The target is an AB hydrolase-1 domain-containing protein from Agaricomycetes.

Target sequence: MNPSDASSFNHRTEKLSTGRTYHFVDQIPTDYKQGRTPTLLCVHGFPDCWYGWRYQIKPWVQRGFRVVTPDMLGYGGTDKPKDAIDYSTKRLCADLTAILDLLSIKKAVLIGHDWGAFTVSRFALWHPDRLLALAM

Starting antibody Fv, numbered sequentially along each chain: VH: QVQLVESGGGVAQPGRSLRLSCAASGFTFDDYVMHWVRQAPGKGLEWVAGIQLNEDLKYYTDSVKGRFTISRDNSRSTLYLDINSLRAEDTAVYYCARISMDTPYYYFDLWGLGTLVTVSS VL: DIQVTQSPSSLSAFVGDRVTITCRASQGINKYLNWYQQKPGRAPKLLISSASSLQRGVPSRFTASGSGTHFTLTISSLQPEDFATYYCQQTGSYSSFAFGGGTKVDIK

Structure prediction before any mutation:
Amino acid sequence: MNPSDASSFNHRTEKLSTGRTYHFVDQIPTDYKQGRTPTLLCVHGFPDCWYGWRYQIKPWVQRGFRVVTPDMLGYGGTDKPKDAIDYSTKRLCADLTAILDLLSIKKAVLIGHDWGAFTVSRFALWHPDRLLALAM
Amino acid sequence: QVQLVESGGGVAQPGRSLRLSCAASGFTFDDYVMHWVRQAPGKGLEWVAGIQLNEDLKYYTDSVKGRFTISRDNSRSTLYLDINSLRAEDTAVYYCARISMDTPYYYFDLWGLGTLVTVSS
Amino acid sequence: DIQVTQSPSSLSAFVGDRVTITCRASQGINKYLNWYQQKPGRAPKLLISSASSLQRGVPSRFTASGSGTHFTLTISSLQPEDFATYYCQQTGSYSSFAFGGGTKVDIK
Repeated sequence: MNPSDASSFNHRTEKLSTGRTYHFVDQIPTDYKQGRTPTLLCVHGFPDCWYGWRYQIKPWVQRGFRVVTPDMLGYGGTDKPKDAIDYSTKRLCADLTAILDLLSIKKAVLIGHDWGAFTVSRFALWHPDRLLALAM
Repeated sequence: QVQLVESGGGVAQPGRSLRLSCAASGFTFDDYVMHWVRQAPGKGLEWVAGIQLNEDLKYYTDSVKGRFTISRDNSRSTLYLDINSLRAEDTAVYYCARISMDTPYYYFDLWGLGTLVTVSS
Repeated sequence: DIQVTQSPSSLSAFVGDRVTITCRASQGINKYLNWYQQKPGRAPKLLISSASSLQRGVPSRFTASGSGTHFTLTISSLQPEDFATYYCQQTGSYSSFAFGGGTKVDIK
């Protein structure tokens, strides 16, 4: 993983159970154990994309975390619906939950920056059962 | 001993229904994504259905959507496939398969021996 | 959905031959492709994960490579126990899976 080389990261583009298609980076530590290894789900702010996390991904993976960094709705390689109603925090949090479900992750640590901090705080409201911890 | 054992196969007429079961033992069933893969006699492998840890999240190949239902009972460590409106092309050996604990590379690391479903008139 | 096309559908070879099997994906799947071996009357067995990672207990004569849309499995010196059907499987989508059509490797 090289912060100056986006192609050195593990990219996925997936249609979620919510019907929206998200691009995200999913980086996994060497000793990953499903159900045991903690996952950091990192939510970027405005204007930004997954690449805003490029300097944190490798150090966090080296410390034994799985790191998942989506392009949020409207950004990067993720769907960009035109209507403001499509961007409610309830829908954004449902999308984040759908990413966890797709990756077979029961609970995650959510990390938010800027506008992302608002989204992750609303995630705690809507989906407390999917949350290990918040960091903002 | 880690194993998967399928049952419920047999001979059925078109339009009828069958329930296939897969009993898991020797591992924590709740922690695994589970799938059904079938193989028609003399033909290749065909992925049929999968079910996530979230039991409401289910995936199907197009040819079985609306007719097949995958489900799981974690308290009994059992995977099910309800096959409705059977067709001749559903004739196959049905395998229960487990996704690797080393996910996310989503490979099948444990397979059952299969149960044969024969659809004939 | 991501489709995979496997070639050849069958081949005949002598013990000691080098054989190569090809799998092509309908869109880029990075290294998200697995290879399985299946003998008659038996369930499939994983040989290779993540395009090139050899599973424990699989002989070193099996090698695999590829990324994107083009993948290969090679047996450098075919042995009697290697006569089987081989399948590739894409995992480029978590919600939809596909196997290749299979390659039957017969003794000549």

Every structure and binding outcome here comes from computation rather than experiment.

## Trial 1

Q: Is VH Tyr106 to Phe, with VL Ser93 to Thr, expected to increase affinity?

A: No; a large decrease is expected. Tyr106 in CDR-H3 hydrogen-bonds to target Ser104 and the Leu102 backbone, while VL Ser93 only grazes the target. The variant cannot be placed reliably. Losing the tyrosine hydroxyl is a plausible cause, though neither substitution is tested alone.

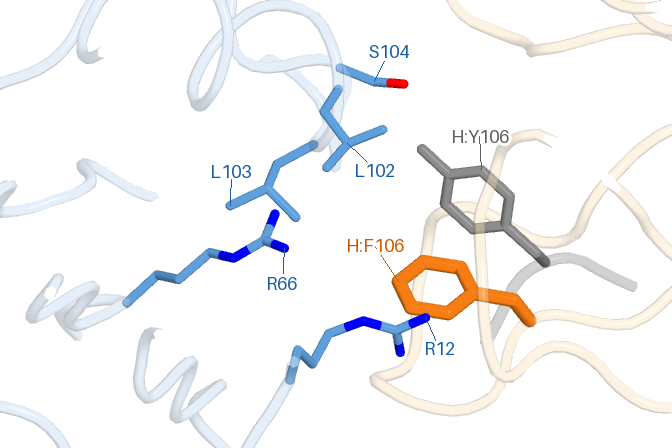
VH Tyr106 to Phe near target Leu102 and Ser104, with the old side chain gray, the new one orange and target residues blue. Here and below, any dashes link polar atoms that lie close in one sampled model; only those that persist from model to model count as bonds in the text.

## Trial 2

Q: Does VH Asn54 to Arg, with VH Pro104 to Trp, give a poorer binder than the parent sequence?

A: Yes, a far poorer one is predicted. Asn54 hydrogen-bonds to target Asp101, and Pro104 rests against target Ile28 and Arg66. No dependable binding mode emerges, perhaps because one or both replacements are too bulky.

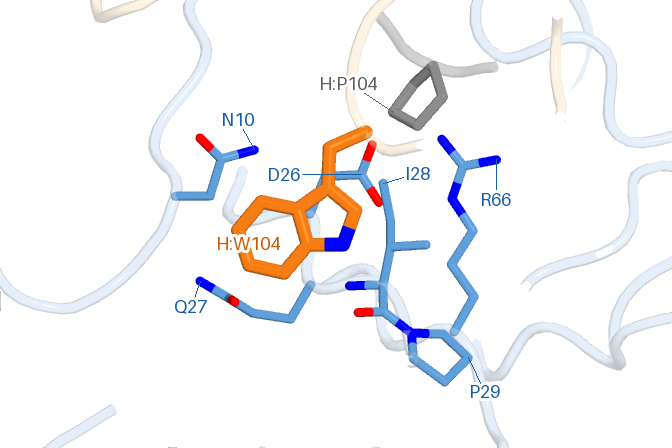
VH Pro104 to Trp, overlaid on the parent pose near target Ile28 and Arg66.

## Trial 3

Q: Is VH Met101 to Phe an upgrade for binding?

A: No, it is a predicted downgrade. Both the flexible methionine and the rigid aromatic ring lie against target Gln34, so the contacts do not explain the loss.

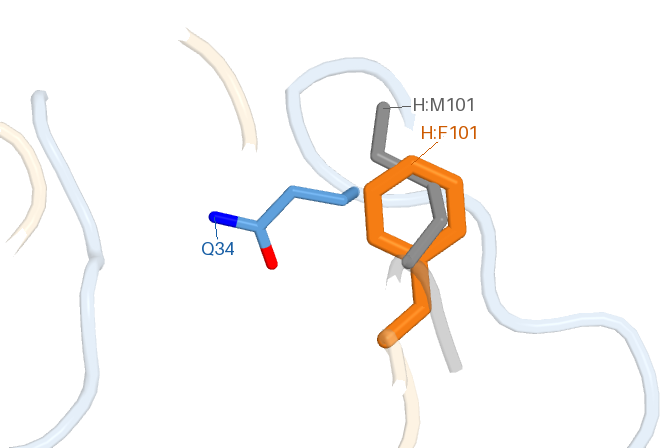
VH Met101 to Phe beside target Gln34.

## Trial 4

Q: I can only afford variants that improve binding. Does VH Gln52 to Asn, with VL Asn30 to Ser, qualify?

A: It doesn't; predicted binding falls sharply. Gln52 in CDR-H2 hydrogen-bonds to target Ser104 and the backbones of Asp101 and Leu102. VL Asn30 bonds to the target's His11 backbone. The shorter replacements may not reach these partners, and the variant's placement is uncertain.

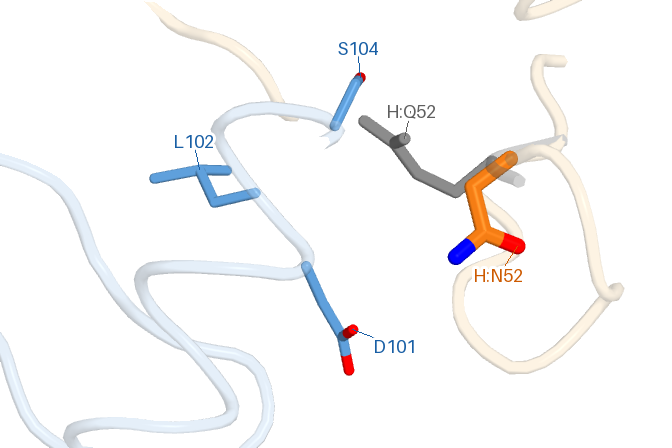
VH Gln52 to Asn, overlaid on the parent pose near target Asp101, Leu102 and Ser104.

## Trial 5

Q: Is VH Leu57 to Ile expected to increase affinity?

A: Yes, an increase is expected, and Ile57 joins the parent sequence. This CDR-H2 position touches target Asp101 before and after. Branching nearer the backbone may fit better, but the contacts show no clear reason.

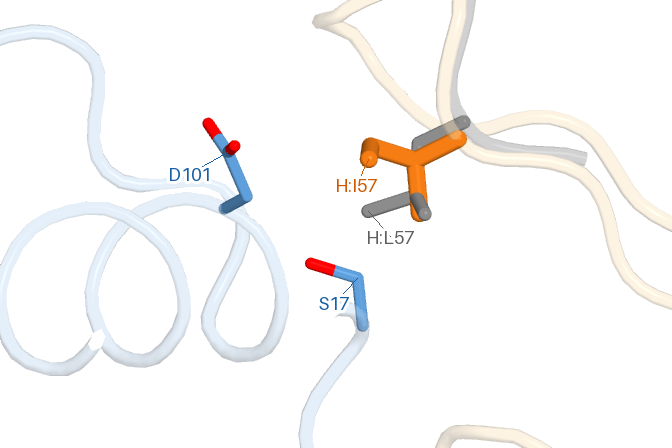
VH Leu57 to Ile near target Ser17 and Asp101.

## Trial 6

Q: Does VH Met101 to Ser, with VL Gly92 to Arg, give a poorer binder than the parent sequence?

A: Yes, a poorer one is predicted. Ser101 still touches target Gln34. Arg92 keeps the backbone hydrogen bond to target Arg12 and adds a salt bridge to target Glu14, but brings positive charge close to Arg12. Repulsion, or the smaller side chain at VH 101, may outweigh the new bridge.

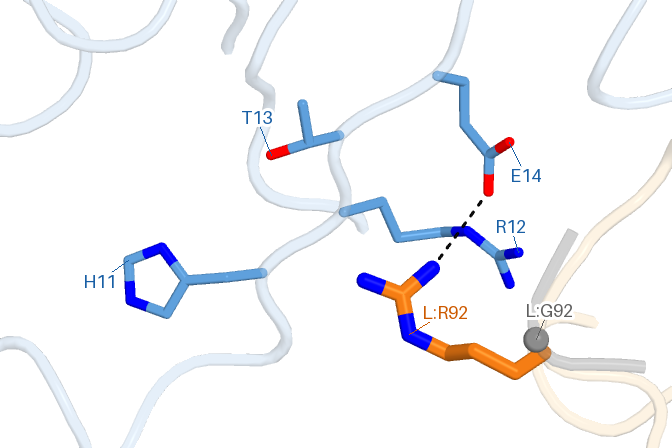
VL Gly92 to Arg near target Arg12 and Glu14.

## Trial 7

Q: Is VH Asp31 to Ser, with VL Tyr94 to Arg, an upgrade?

A: No, it is a large predicted downgrade. Ser31 gives up a salt bridge to target Lys106 and a backbone hydrogen bond to target Gln34. Arg94 preserves the packing and bonds through its backbone to target Glu14, but sits near the target's positive Arg12 and Arg66. Both charge changes could contribute.

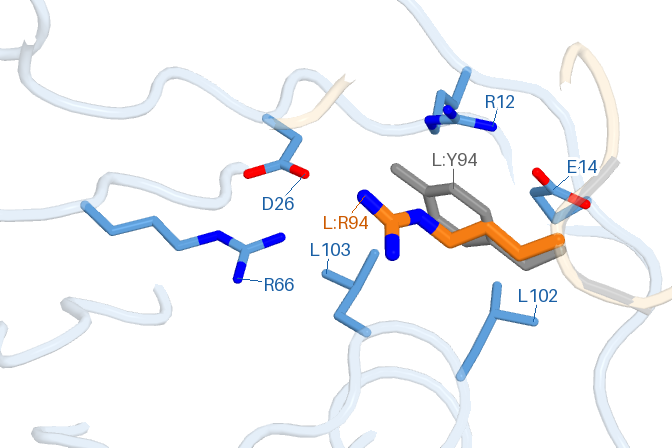
VL Tyr94 to Arg near target Arg12, Glu14 and Arg66.

## Trial 8

Q: My budget covers only improved binders. Does VH Asn54 to Asp, with VL Gly92 to Arg, qualify?

A: It doesn't; computed binding drops steeply, and no reliable complex emerges. Asp54 puts a negative charge where asparagine hydrogen-bonds to target Asp101, while Arg92 puts a positive one by target Arg12. Either could cause repulsion.

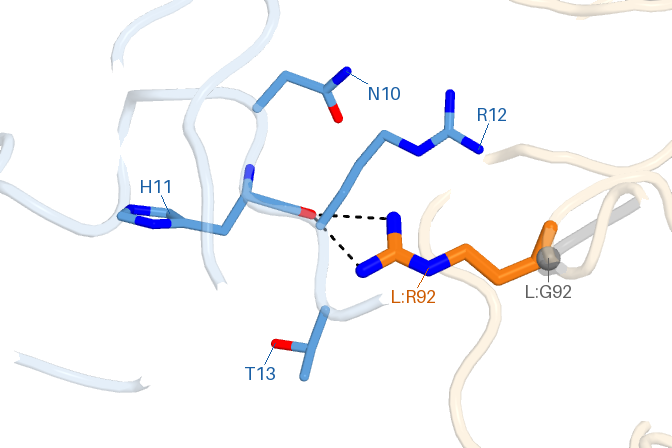
VL Gly92 to Arg near target His11 and Arg12.

## Trial 9

Q: Is VH Gln52 to Asn alone expected to increase affinity?

A: No; a large decrease is expected, with no trustworthy placement. Asparagine keeps the amide but is one methylene shorter, probably too short for the hydrogen bonds to target Asp101, Leu102 and Ser104. This substitution could by itself account for Trial 4.

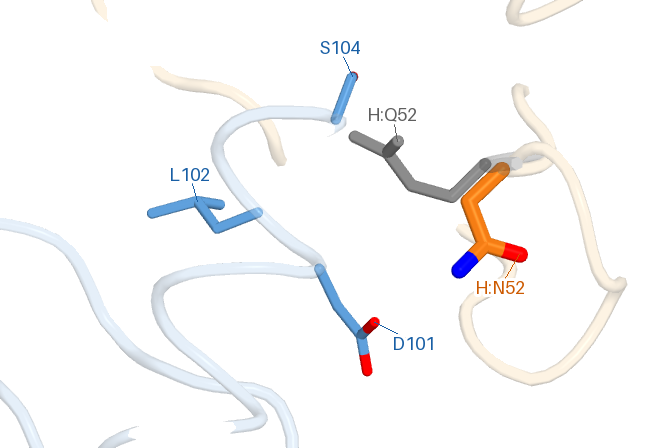
VH Gln52 to Asn, superimposed on the parent pose beside target Asp101, Leu102 and Ser104.

## Trial 10

Q: Is the VL Gly92 to Glu variant a poorer binder than the parent sequence?

A: Yes, it is modelled as poorer. Glu92 loses the backbone hydrogen bond to target Arg12 and approaches the like-charged target Glu14. VH Asp31 also loses its bond to target Gln34. With both Arg12 and Glu14 nearby, either charge at this position seems to meet repulsion.

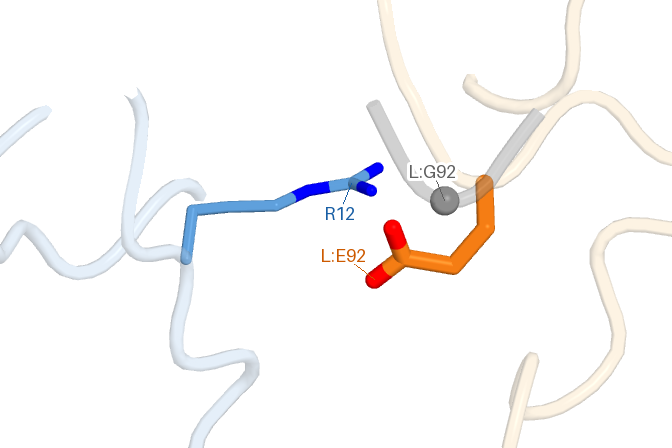
VL Gly92 to Glu beside target Arg12.

## Trial 11

Q: Is VL Asn30 to Tyr, with VL Tyr94 to Leu, an upgrade?

A: Yes, it is a predicted upgrade, and both enter the parent sequence. Asn30 only skims the target in the current parent, whereas the larger Tyr30 lies against target Asn10 and hydrogen-bonds to it. Leu94 keeps contact with target Arg12 and Leu102, loses Leu103, and bonds through its backbone to target Glu14.

Elsewhere, VH Tyr106 gains a hydrogen bond to target Arg66, while VL Tyr32 loses those to target Asn10 and Arg12. The benefit cannot be assigned to either substitution alone.

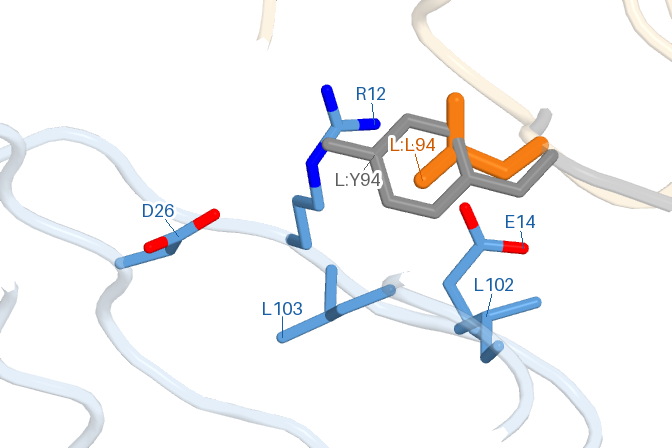
VL Tyr94 to Leu near target Arg12, Glu14 and Leu102.

## Trial 12

Q: I can fund only gains in binding. Does VH Asp102 to Gln, with VL Tyr32 to Asn, qualify?

A: It qualifies; predicted binding goes up, and both are carried forward. Asp102 hardly meets the target, but the longer, neutral Gln102 rests against target Lys33. VL Asn32 hydrogen-bonds to target Asn10, replacing the tyrosine's contacts with target His11 and Arg12.

VH Met101 and Thr103 gain hydrogen bonds to the target backbone at Gln34 and Tyr32, respectively. This closer CDR-H3 fit may outweigh the loss of VH Asn54's bond to target Asp101 and VH Pro104's contact with target Ile28. Each substitution's share is unknown.

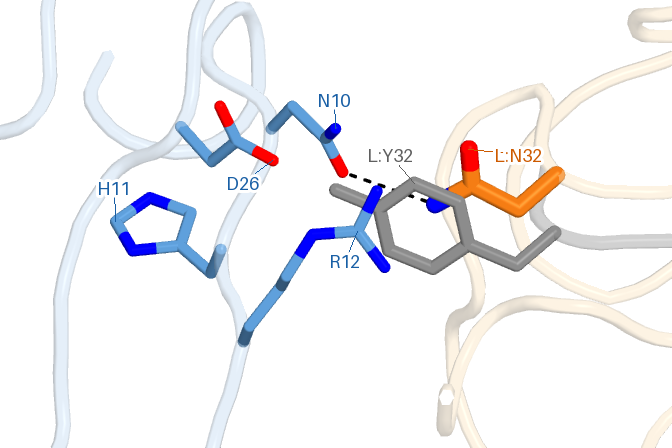
VL Tyr32 to Asn near target Asn10, His11 and Arg12.

## Trial 13

Q: Is VH Gln52 to Asp, with VH Ile57 to Gly, expected to increase affinity?

A: No; a large decrease is expected, and the binding mode becomes uncertain. Aspartate cannot donate hydrogen bonds to the target backbone as Gln52 does, and glycine removes the side chain lying against target Ser17 and Asp101. Both losses may matter.

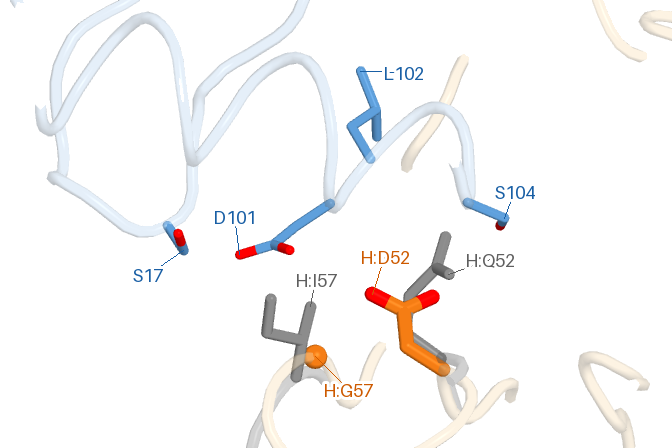
VH Gln52 to Asp and VH Ile57 to Gly, overlaid on the parent pose near target Ser17, Asp101, Leu102 and Ser104.

## Trial 14

Q: Is the VH Tyr106 to Leu variant a poorer binder than the parent sequence?

A: Yes, it is predicted to be much poorer. Tyr106 hydrogen-bonds to target Arg66 and the Leu103 backbone, whereas leucine merely brushes target Arg12. VH Gln52 and Thr103 also lose contacts, although VH Asn54 and Pro104 regain some. Consistent with Trial 1, this site appears to need a long side chain tipped with a hydroxyl.

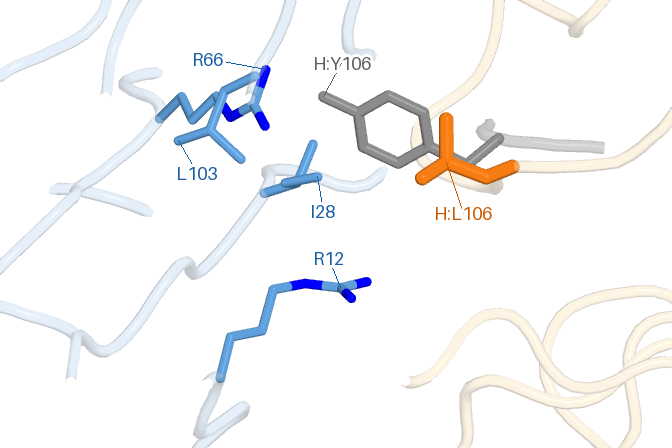
VH Tyr106 to Leu near target Arg12, Arg66 and Leu103.

## Trial 15

Q: Is VL Tyr30 to Phe, with VL Ser95 to Thr, an upgrade?

A: No, it is a predicted sideways move, so the parent sequence stays. Phe30 loses the hydrogen bond that Tyr30 now makes to target Gln27, but still covers target Phe9 and Asn10 and adds Ser8. Thr95 preserves the hydrogen bond to target Glu14. The ring at VL 30 may matter more than its hydroxyl.

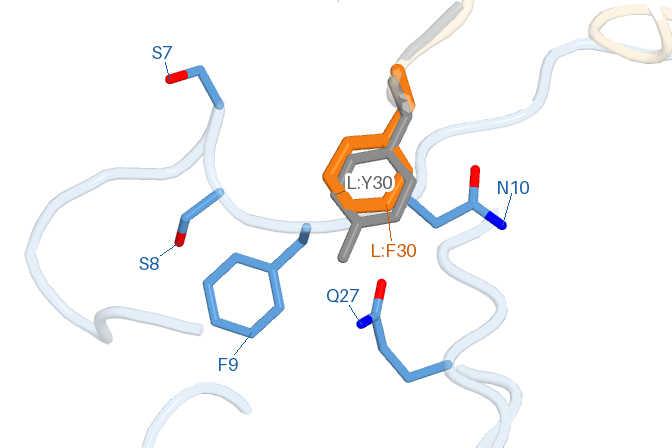
VL Tyr30 to Phe near target Ser8, Phe9, Asn10 and Gln27.

## Trial 16

Q: I only have budget for better binders. Does VH Tyr59 to Ile qualify?

A: It doesn't; predicted binding falls greatly. Tyr59 only grazes target Leu102, and Ile59 makes no consistent contact, so direct interactions explain little. VH Gln52, VH Ile57 and VL Ser93 each lose a target contact, suggesting that the ring supports nearby loops.

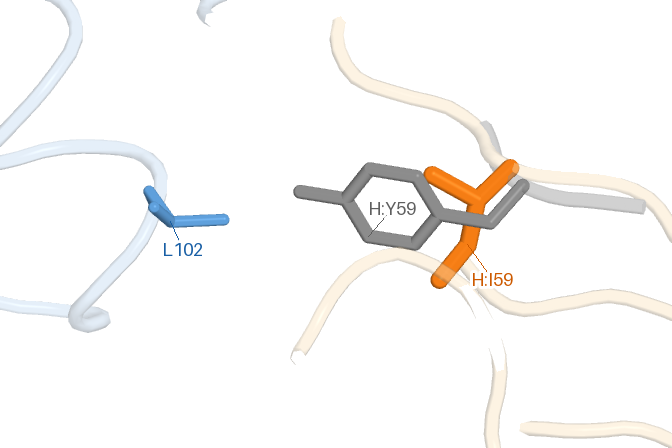
VH Tyr59 to Ile near target Leu102.

## The final design

The best design comes from Trial 12 and is predicted to bind far better than the start, with a confidently modelled interface. It carries VH Leu57 to Ile, VH Asp102 to Gln, VL Asn30 to Tyr, VL Tyr32 to Asn and VL Tyr94 to Leu.

Final sequence: VH: QVQLVESGGGVAQPGRSLRLSCAASGFTFDDYVMHWVRQAPGKGLEWVAGIQLNEDIKYYTDSVKGRFTISRDNSRSTLYLDINSLRAEDTAVYYCARISMQTPYYYFDLWGLGTLVTVSS VL: DIQVTQSPSSLSAFVGDRVTITCRASQGIYKNLNWYQQKPGRAPKLLISSASSLQRGVPSRFTASGSGTHFTLTISSLQPEDFATYYCQQTGSLSSFAFGGGTKVDIK

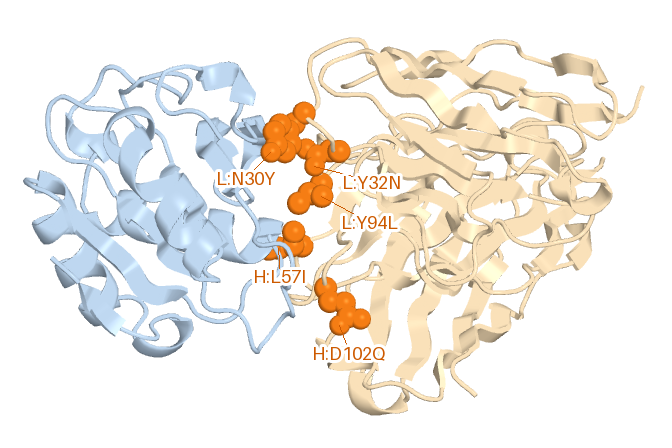
The final complex, with the target pale blue, the binder pale orange and the substituted side chains as orange spheres.

## What the target wants

In VH, the predictions favor Gln52 and Tyr106, long polar side chains that hydrogen-bond along target Asp101 to Ser104. They also favor branched, hydrophobic Ile57, aromatic Tyr59 and flexible Met101. Asp31 pairs with target Lys106, and CDR-H3 carrying Gln102 lies along target Thr30 to Gln34.

In VL, the favored combination has an aromatic ring at position 30 and Asn32 by target Asn10, with Leu94 against target Arg12, though this evidence comes from paired substitutions. Uncharged residues at VL 91 to 95 supply backbone and hydroxyl hydrogen bonds to target Arg12 and Glu14.

The predictions argue against shortening VH 52, replacing VH Tyr59 or Tyr106 with aliphatic residues, and adding charge beside the target's Arg12 and Glu14 pair.